The target is an addiction module antidote protein of the bacterial HigA family.

Target sequence: MSSHQFIPPTHLGEILKEEFLDPIGISQRAFARKIDVPANRINQIVNGKRGITGDTAIRFGLALRTSPEMWLRLQSRYKLEKAQDESDPDLDKKITPVTT

Starting nanobody, numbered sequentially along the chain: DVQLVESGGGLVQPGGSLRLSCAASGFTSSYYALGWFRQAPGKEREFIGAIIIAIDYIYYADSEQGRFTISRDNSKNTLYLQMNSLRPEDTAVYYCAKFPLHWFLNRNVDDIDYWGQGTLVTVSS

Backbone model:
Amino acid sequence: MSSHQFIPPTHLGEILKEEFLDPIGISQRAFARKIDVPANRINQIVNGKRGITGDTAIRFGLALRTSPEMWLRLQSRYKLEKAQDESDPDLDKKITPVTT
Amino acid sequence: DVQLVESGGGLVQPGGSLRLSCAASGFTSSYYALGWFRQAPGKEREFIGAIIIAIDYIYYADSEQGRFTISRDNSKNTLYLQMNSLRPEDTAVYYCAKFPLHWFLNRNVDDIDYWGQGTLVTVSS
Repeated sequence: MSSHQFIPPTHLGEILKEEFLDPIGISQRAFARKIDVPANRINQIVNGKRGITGDTAIRFGLALRTSPEMWLRLQSRYKLEKAQDESDPDLDKKITPVTT
Repeated sequence: DVQLVESGGGLVQPGGSLRLSCAASGFTSSYYALGWFRQAPGKEREFIGAIIIAIDYIYYADSEQGRFTISRDNSKNTLYLQMNSLRPEDTAVYYCAKFPLHWFLNRNVDDIDYWGQGTLVTVSS
């Protein structure tokens, strides 16, 4: 059961930029320096070209006083919603539960 | 327009339970927090916990000790606060609020623009 049709899938990088960096007034370069990661990595994340690891989620959590789990859940929700949008609509008829 | 209406407050005996509701409307995005705060007489408004709507992720204040539970209706229009094992020191006006995700950086209640009217909970000994 999913309500994701109501909320369009959004990459965590867009959340980072629009809901944190921009309102706080910190540049991507300054943020990357703050968390000791390459600026290009932050740019790729913001542009939706790169996901995050647990290490990056921890760094985001420390810097923005959010949980690493929030960032990883944003990523997993995006990946699931994207896969659902692209999947065969009859997939649930082709793959059935394991029998015992 | 954002509207927040709390209900469910009242008089309850110590050890009792109460469920507060917050009817929320005026959605423009799912990337915000909807949270519970309370203000006891003579004290500052204090954060209890919040949900990030888009991902159903629940934060509780560090001081929370497991007596209060946040949930929401499947319709996504109503936030709940289940309060158990109530004590006289839980007497306060309880507020629902809507705030941006960056609020967590500084957690300053004066930065929150959207509050409900509040609902009074009285726990009488």

All structures and binding outcomes described here are computed rather than measured.

Given Leu101 to Pro and Phe104 to Arg in CDR3, the variant is expected to fall far short of the starting design in binding the target. Leu101 originally rests against target Phe20, while Phe104 only grazes target Leu64, Arg65 and Thr66. The variant has no reliable bound model, although proline may distort the loop and arginine adds charge near target Arg65. The starting design remains the running best.

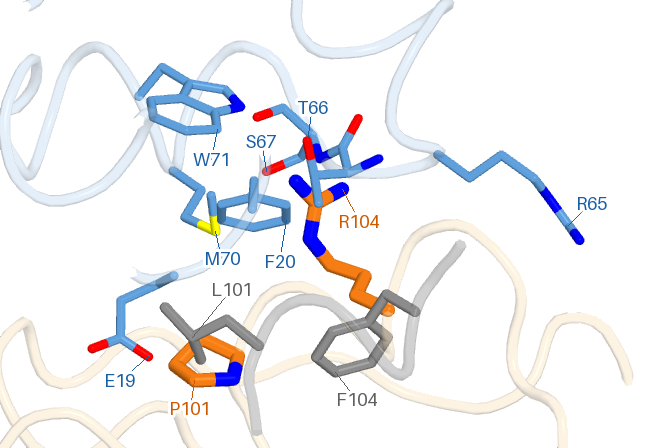
Leu101 to Pro and Phe104 to Arg, laid onto the earlier pose, with old side chains gray, new ones orange and target residues, including Phe20 and Arg65, blue. Here and below, any dashes link polar atoms that lie close in one sampled model; the text follows the consensus of the predictions, so the two can differ.

The variant with Ile55 to Trp and Phe104 to Asp is predicted to bind far worse and is dropped. In CDR2, Ile55 fits against target Arg73, Leu74 and Arg77, and its backbone hydrogen-bonds to both arginines. Tryptophan may be too bulky here, but no dependable pose is available to confirm this.

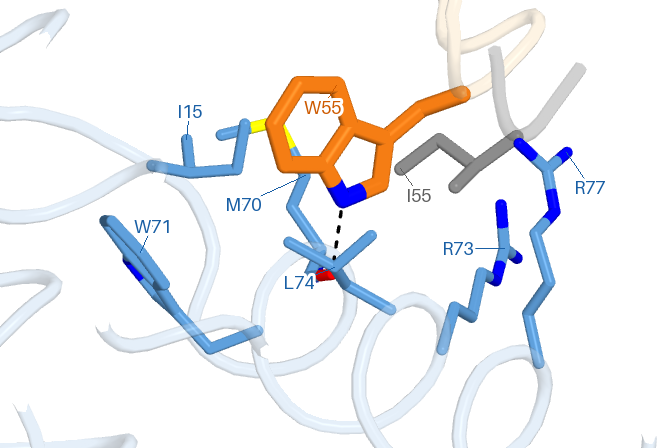
Ile55 to Trp beside target Arg73, Leu74 and Arg77.

Under Asp56 to Gln and Phe104 to Met, the modelled interface becomes much weaker. Binder position 56 stays marginal, and Met104 gains packing against target Thr66 and Met70. Binder Tyr59, however, loses its contacts with target Thr66 and Ser67, so methionine may disturb a patch that is already occupied.

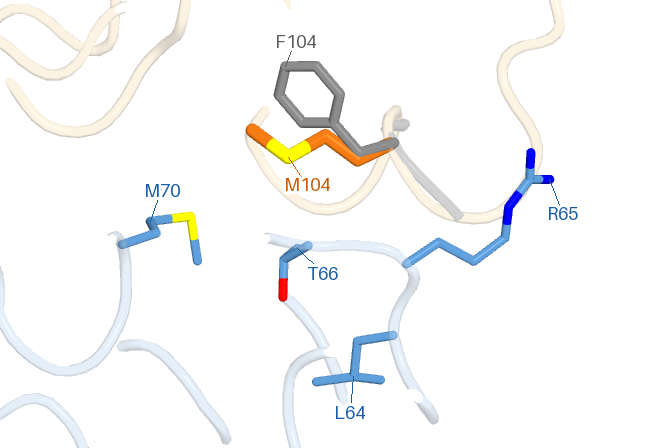
Phe104 to Met near target Thr66 and Met70.

If the binder is given Phe104 to Arg and Leu105 to Val, it is predicted to bind far worse. Arg104 hydrogen-bonds to the backbone of target Arg65 and meets Thr66. Val105 keeps the leucine's contacts with target Ile24, Leu64 and Arg65 and adds Phe20. Once more, closer engagement at position 104 coincides with binder Tyr59 losing its hold.

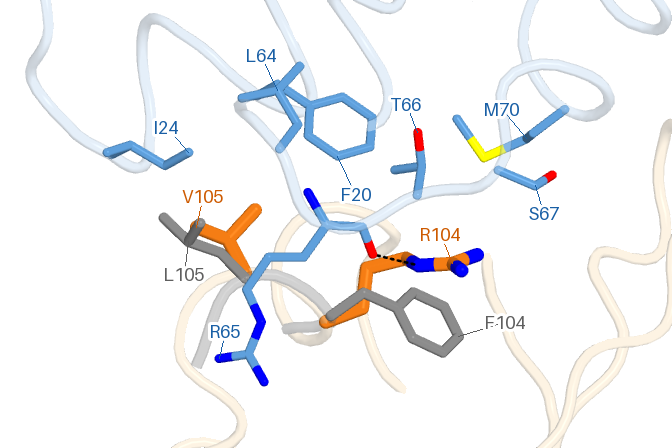
Phe104 to Arg and Leu105 to Val with target Phe20, Ile24, Arg65 and Thr66.

Given Ile53 to Glu and His102 to Ser, the variant is expected to roughly equal the running best, which stays unchanged. Position 53 makes no lasting target contact in either form. Ser102 retains target Phe20 but loses Pro23 and Ile24, suggesting that the histidine's wider reach is dispensable.

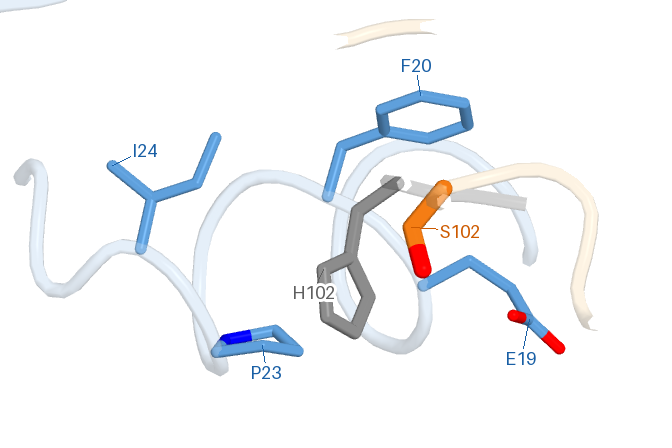
His102 to Ser with target Phe20, Pro23 and Ile24.

The variant with Ile55 to Glu and Tyr59 to Ile is dropped, with far poorer predicted binding and no trustworthy pose. Despite the nearby target arginines, glutamate may be a poor substitute for a hydrocarbon chain against target Leu74. Isoleucine also lacks the hydroxyl with which Tyr59 can bond to the backbone of target Ser67.

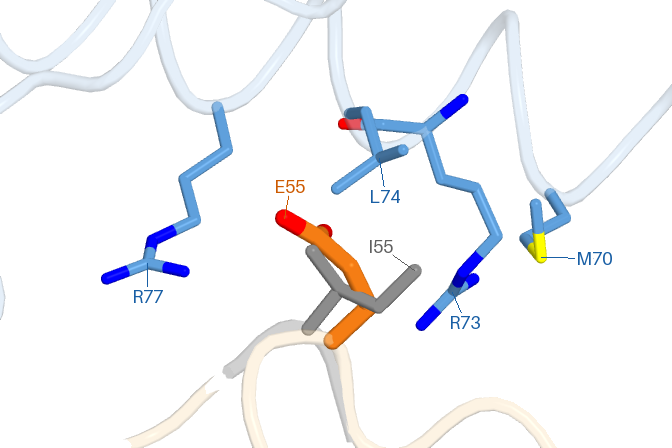
Ile55 to Glu among target Arg73, Leu74 and Arg77.

Under Leu105 to Val and Asn106 to Thr, the interface is predicted to strengthen, and this variant becomes the running best. Val105 adds target Phe20 to its hydrophobic contacts with Ile24 and Leu64, while position 106 still only brushes target Arg65. Binder His102 trades packing against target Phe20 for a main-chain hydrogen bond with Glu19. Since Val105 is compatible with a gain, Arg104 is the likelier cause of the loss in their earlier pairing.

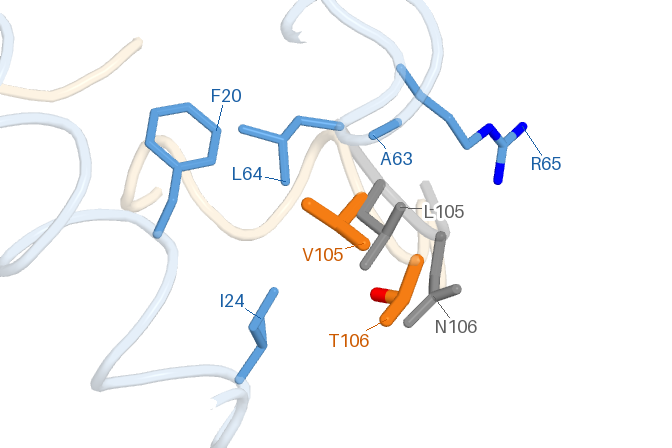
Leu105 to Val and Asn106 to Thr near target Phe20, Ile24, Leu64 and Arg65.

If the binder is given Tyr31 to Arg and Tyr57 to Phe, it is expected to bind better, and both mutations are carried forward. In CDR1, Tyr31 lies against target Thr10, Ile15 and Leu74. Arg31 keeps the Ile15 contact and forms salt bridges with target Glu14, Glu18 and Glu19, on an acidic helix. In CDR2, Phe57 gives up a hydrogen bond to target Ser67 but preserves ring packing against Ser67, Glu69, Met70 and Arg73. Charge pairing is a plausible source of the gain, though neither mutation is tested alone.

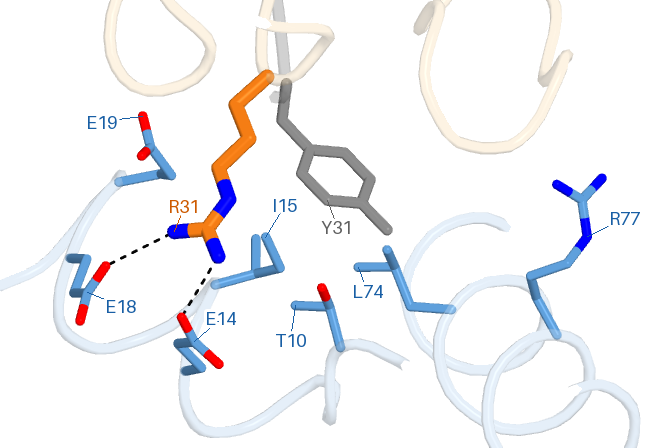
Tyr31 to Arg with target Glu14, Ile15, Glu18 and Glu19.

Given Arg31 to Phe and Leu101 to Asn, binding is expected to fall far below that of the running best. Phe31 contacts only target Ile15 and cannot form salt bridges. Asn101 loses target Glu19 and sets a polar amide against Phe20. The cost may be both electrostatic and hydrophobic.

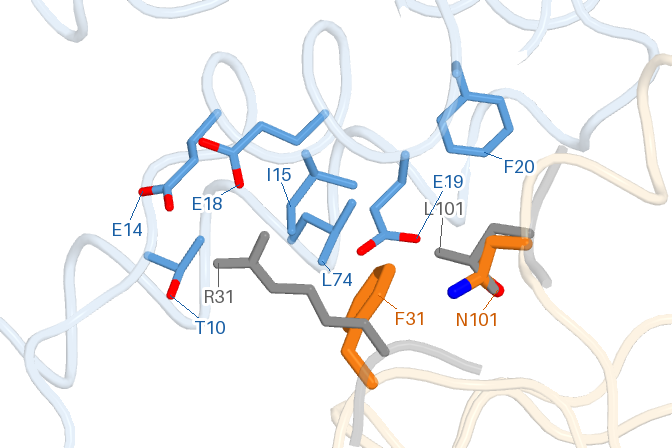
Arg31 to Phe and Leu101 to Asn with target Glu14, Ile15, Glu19 and Phe20.

The variant with Ile52 to Val, Ala54 to Ile and Ile55 to Val is predicted to bind better and is kept as the running best. Val52 still meets target Met70, and the larger Ile54 reaches target Thr10 while retaining its backbone bond to Arg77. Val55 stays against target Arg73 and Leu74 but loses its hydrogen bonds and its contact with Arg77, which now forms a salt bridge with binder Asp56. Redistributing hydrophobic bulk may seat CDR2 better, but the individual contributions are unresolved.

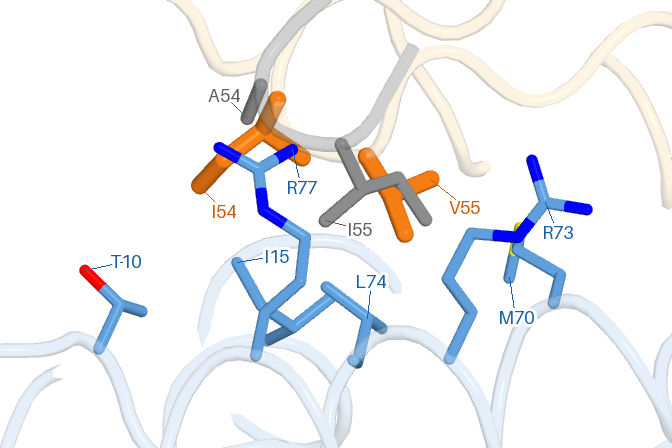
Ala54 to Ile and Ile55 to Val with target Thr10, Arg73, Leu74 and Arg77.

Under Phe57 to Asn and Tyr59 to Ile, the computed interface is about as strong as before, and the running best stands. Asn57 hydrogen-bonds to target Ser67 and keeps Glu69 and Met70, but not Arg73. Ile59 retains only target Thr66. New packing of binder Ile54 against target Leu74, and of binder Phe104 against target Thr66, may offset the loss of the rings.

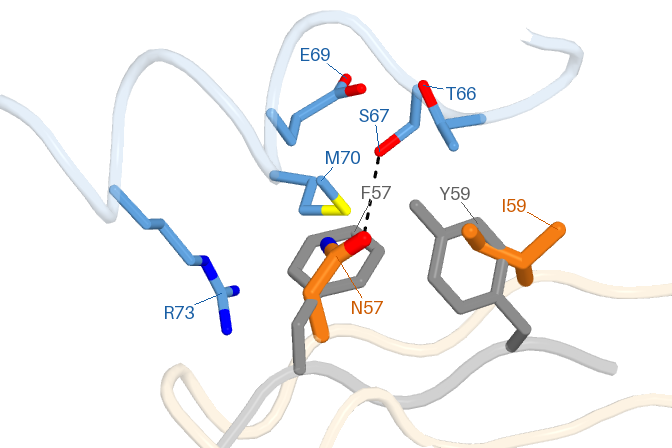
Phe57 to Asn and Tyr59 to Ile near target Thr66, Ser67 and Met70.

If the binder is given His102 to Tyr and Arg107 to Glu, it is predicted to bind much the same, and neither is kept. Tyr102 reproduces the histidine's contacts. Glu107 replaces a like-charge approach to target Arg65 with a salt bridge, but the hydrogen bonds from binder positions 105 and 107 to that residue disappear. These effects may cancel.

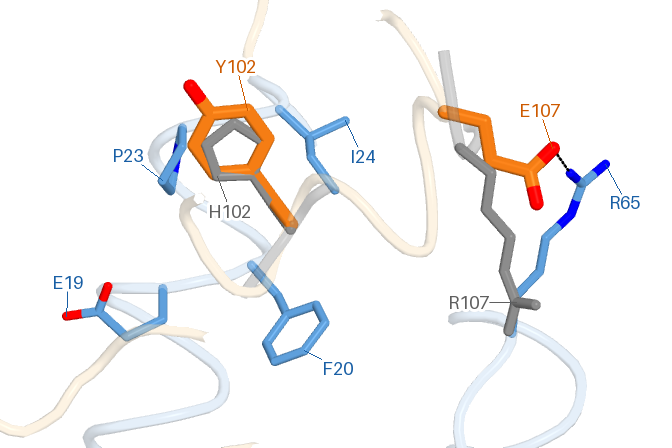
His102 to Tyr and Arg107 to Glu with target Phe20, Pro23 and Arg65.

Given Asp56 to Ile and Tyr59 to Trp, the variant is expected to bind less well than the running best. Ile56 loses the aspartate's links to target Arg73 and Arg77. Trp59 lies against target Arg65 and Thr66, giving up Ser67 and Met70. Because the variant with Asn57 and Ile59 tolerates similar losses at position 59, tryptophan's bulk or the change at 56 may matter more.

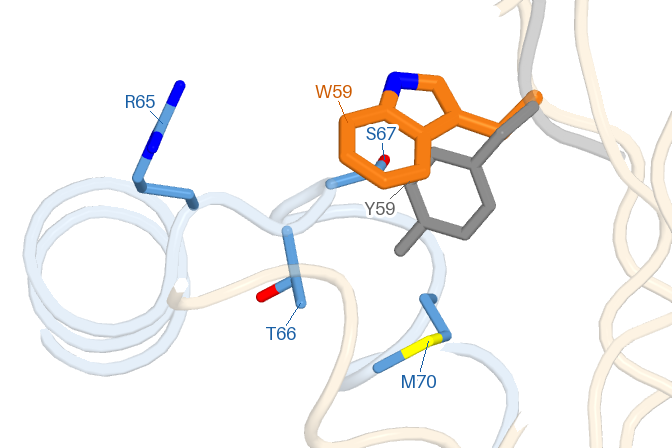
Tyr59 to Trp with target Arg65, Thr66, Ser67 and Met70.

The variant with Val55 to Leu and Asp56 to Glu shows no clear predicted gain or loss and is set aside. Leu55 adds packing against target Met70 and Arg77 and a backbone bond to Arg73, whereas Glu56 holds no stable contact. Fuller packing may compensate for the missing salt bridge.

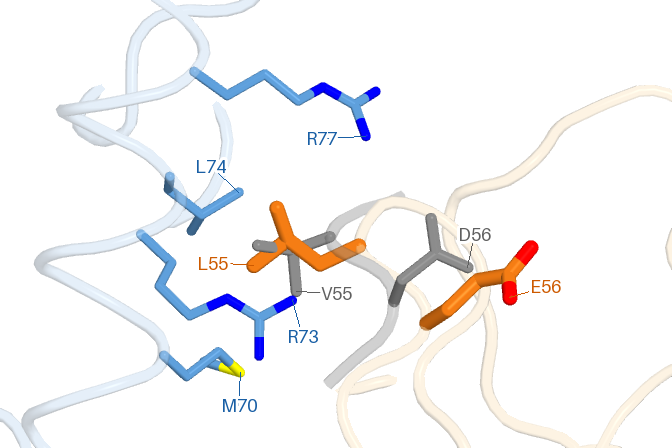
Val55 to Leu and Asp56 to Glu near target Met70, Arg73 and Arg77.

Under Val55 to Glu, Leu101 to Lys and His102 to Ala, the interface is predicted to become far weaker. The binder cannot be placed with confidence, so its new contacts are unknown. Charges replace the hydrophobic side chains that cover target Leu74 and Phe20, which probably costs more than shortening position 102, where serine is tolerated in an earlier variant.

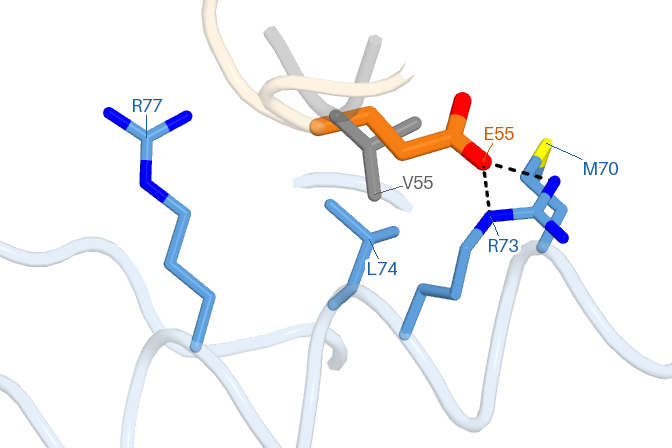
Val55 to Glu beside target Met70, Arg73, Leu74 and Arg77.

If the binder is given Val55 to Ile, Asp56 to Glu and Thr106 to Ser, its modelled binding is essentially unchanged, and the running best is retained. Ile55 gains the same contacts as Leu55, while Glu56 only skims target Arg73, suggesting the same trade. Ser106 remains at the margin, near target Arg65.

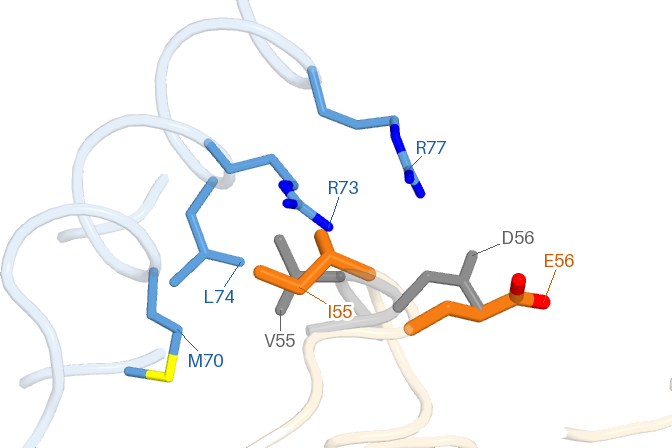
Val55 to Ile and Asp56 to Glu with target Arg73, Leu74 and Arg77.

Given Phe57 to Trp, Leu101 to Tyr and Phe104 to Tyr, the variant is expected to trail the running best by a wide margin. Trp57 hydrogen-bonds to target Ser67, Tyr101 extends to target Ile15, and Tyr104 meets target Thr66, while binder Asp56 loses its backbone bond to target Arg73. These contacts do not explain so large a loss, although the bigger side chains may crowd the interface.

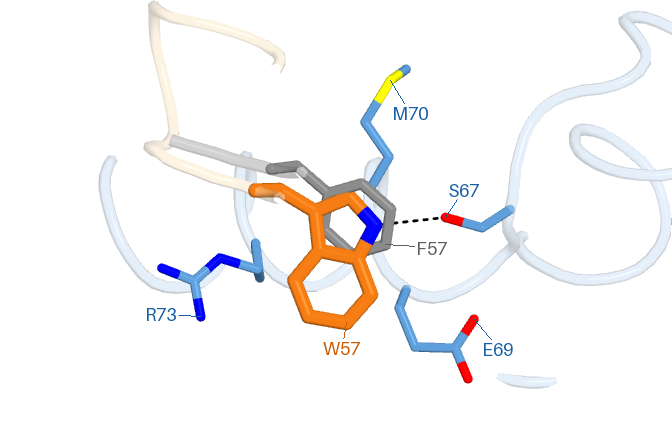
Phe57 to Trp with target Ser67, Glu69, Met70 and Arg73.

The variant with Arg31 to Asn, Val55 to Tyr and Asp56 to Trp is predicted to bind far worse and is discarded. Asn31 hydrogen-bonds to target Glu19 but has no charge to match the acidic helix. Tyr55 meets target Leu74 and Arg77 while losing Arg73, and Trp56 hardly engages. Lost salt bridges and excess bulk in CDR2 may both contribute.

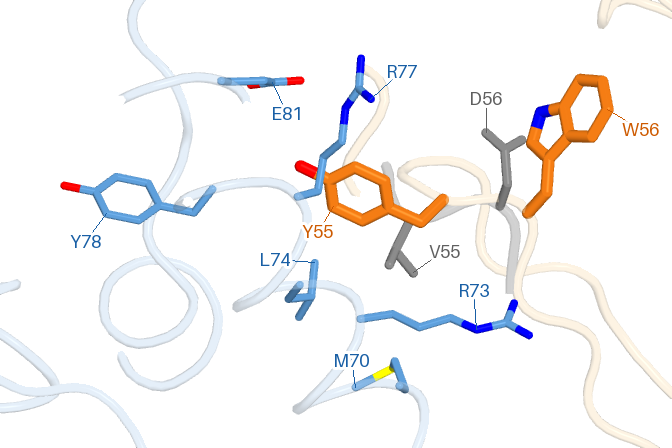
Val55 to Tyr and Asp56 to Trp near target Arg73, Leu74 and Arg77.

Under Ile53 to Val and Ile54 to Val, the predicted interface is about equally strong, and the mutations are not kept. Position 53 again has no persistent contact. Val54 loses the packing against target Thr10 and the backbone bond to Arg77, which suggests that neither is essential.

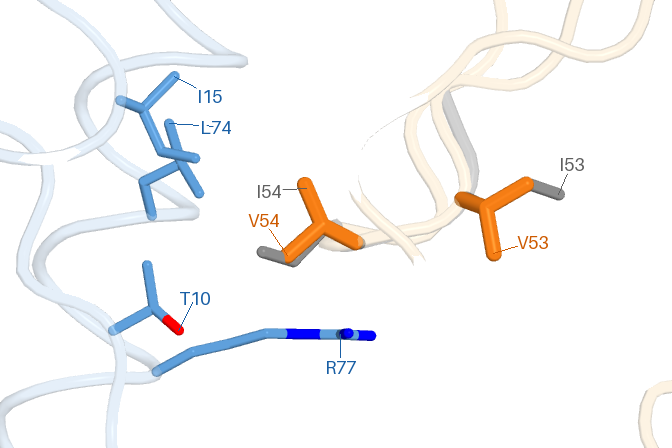
Ile53 to Val and Ile54 to Val with target Thr10, Ile15, Leu74 and Arg77.

The best design overall carries Tyr31 to Arg, Ile52 to Val, Ala54 to Ile, Ile55 to Val, Tyr57 to Phe, Leu105 to Val and Asn106 to Thr. It is predicted to bind far better than the starting design, with a confidently modelled interface.

Final sequence: DVQLVESGGGLVQPGGSLRLSCAASGFTSSRYALGWFRQAPGKEREFIGAIVIIVDFIYYADSEQGRFTISRDNSKNTLYLQMNSLRPEDTAVYYCAKFPLHWFVTRNVDDIDYWGQGTLVTVSS

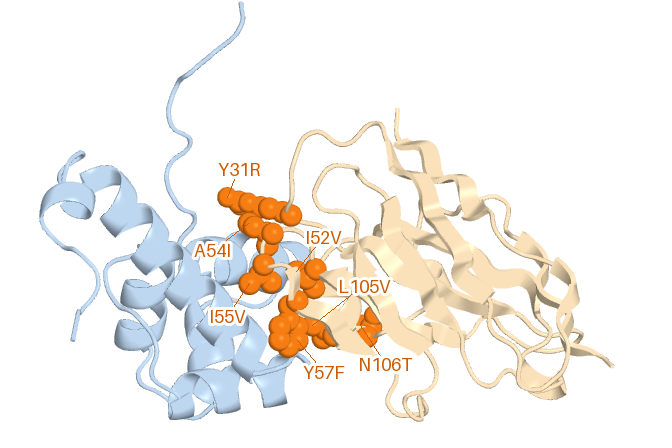
The final complex, with the target pale blue, the binder pale orange and side chains that differ from the start as orange spheres.

The predictions favor a binder that combines charge pairing with compact hydrophobic packing, although every preference is inferred from mutations made in combination. Binder position 31 suits arginine, facing target Glu14, Glu18 and Glu19. Position 55 suits valine, isoleucine or leucine against target Arg73 and Leu74. Binder Val52, Phe57 and Tyr59 cover the surface around target Met70, though Asn57 with Ile59 serves about as well. An acidic residue is the safest choice at 56, even though its salt bridge to target Arg77 appears replaceable. In CDR3, Leu101 and Val105 cover the hydrophobic patch of target Phe20, Ile24 and Leu64, while positions 102 and 107 accept some variation.

The predictions disfavor removing the positive charge at binder position 31, placing glutamate or a large aromatic residue at 55, and pairing Ile56 with Trp59. They also favor leaving Leu101 and Phe104 intact: every variant that replaces either is predicted to bind far worse, even though Phe104 itself makes little contact with the target.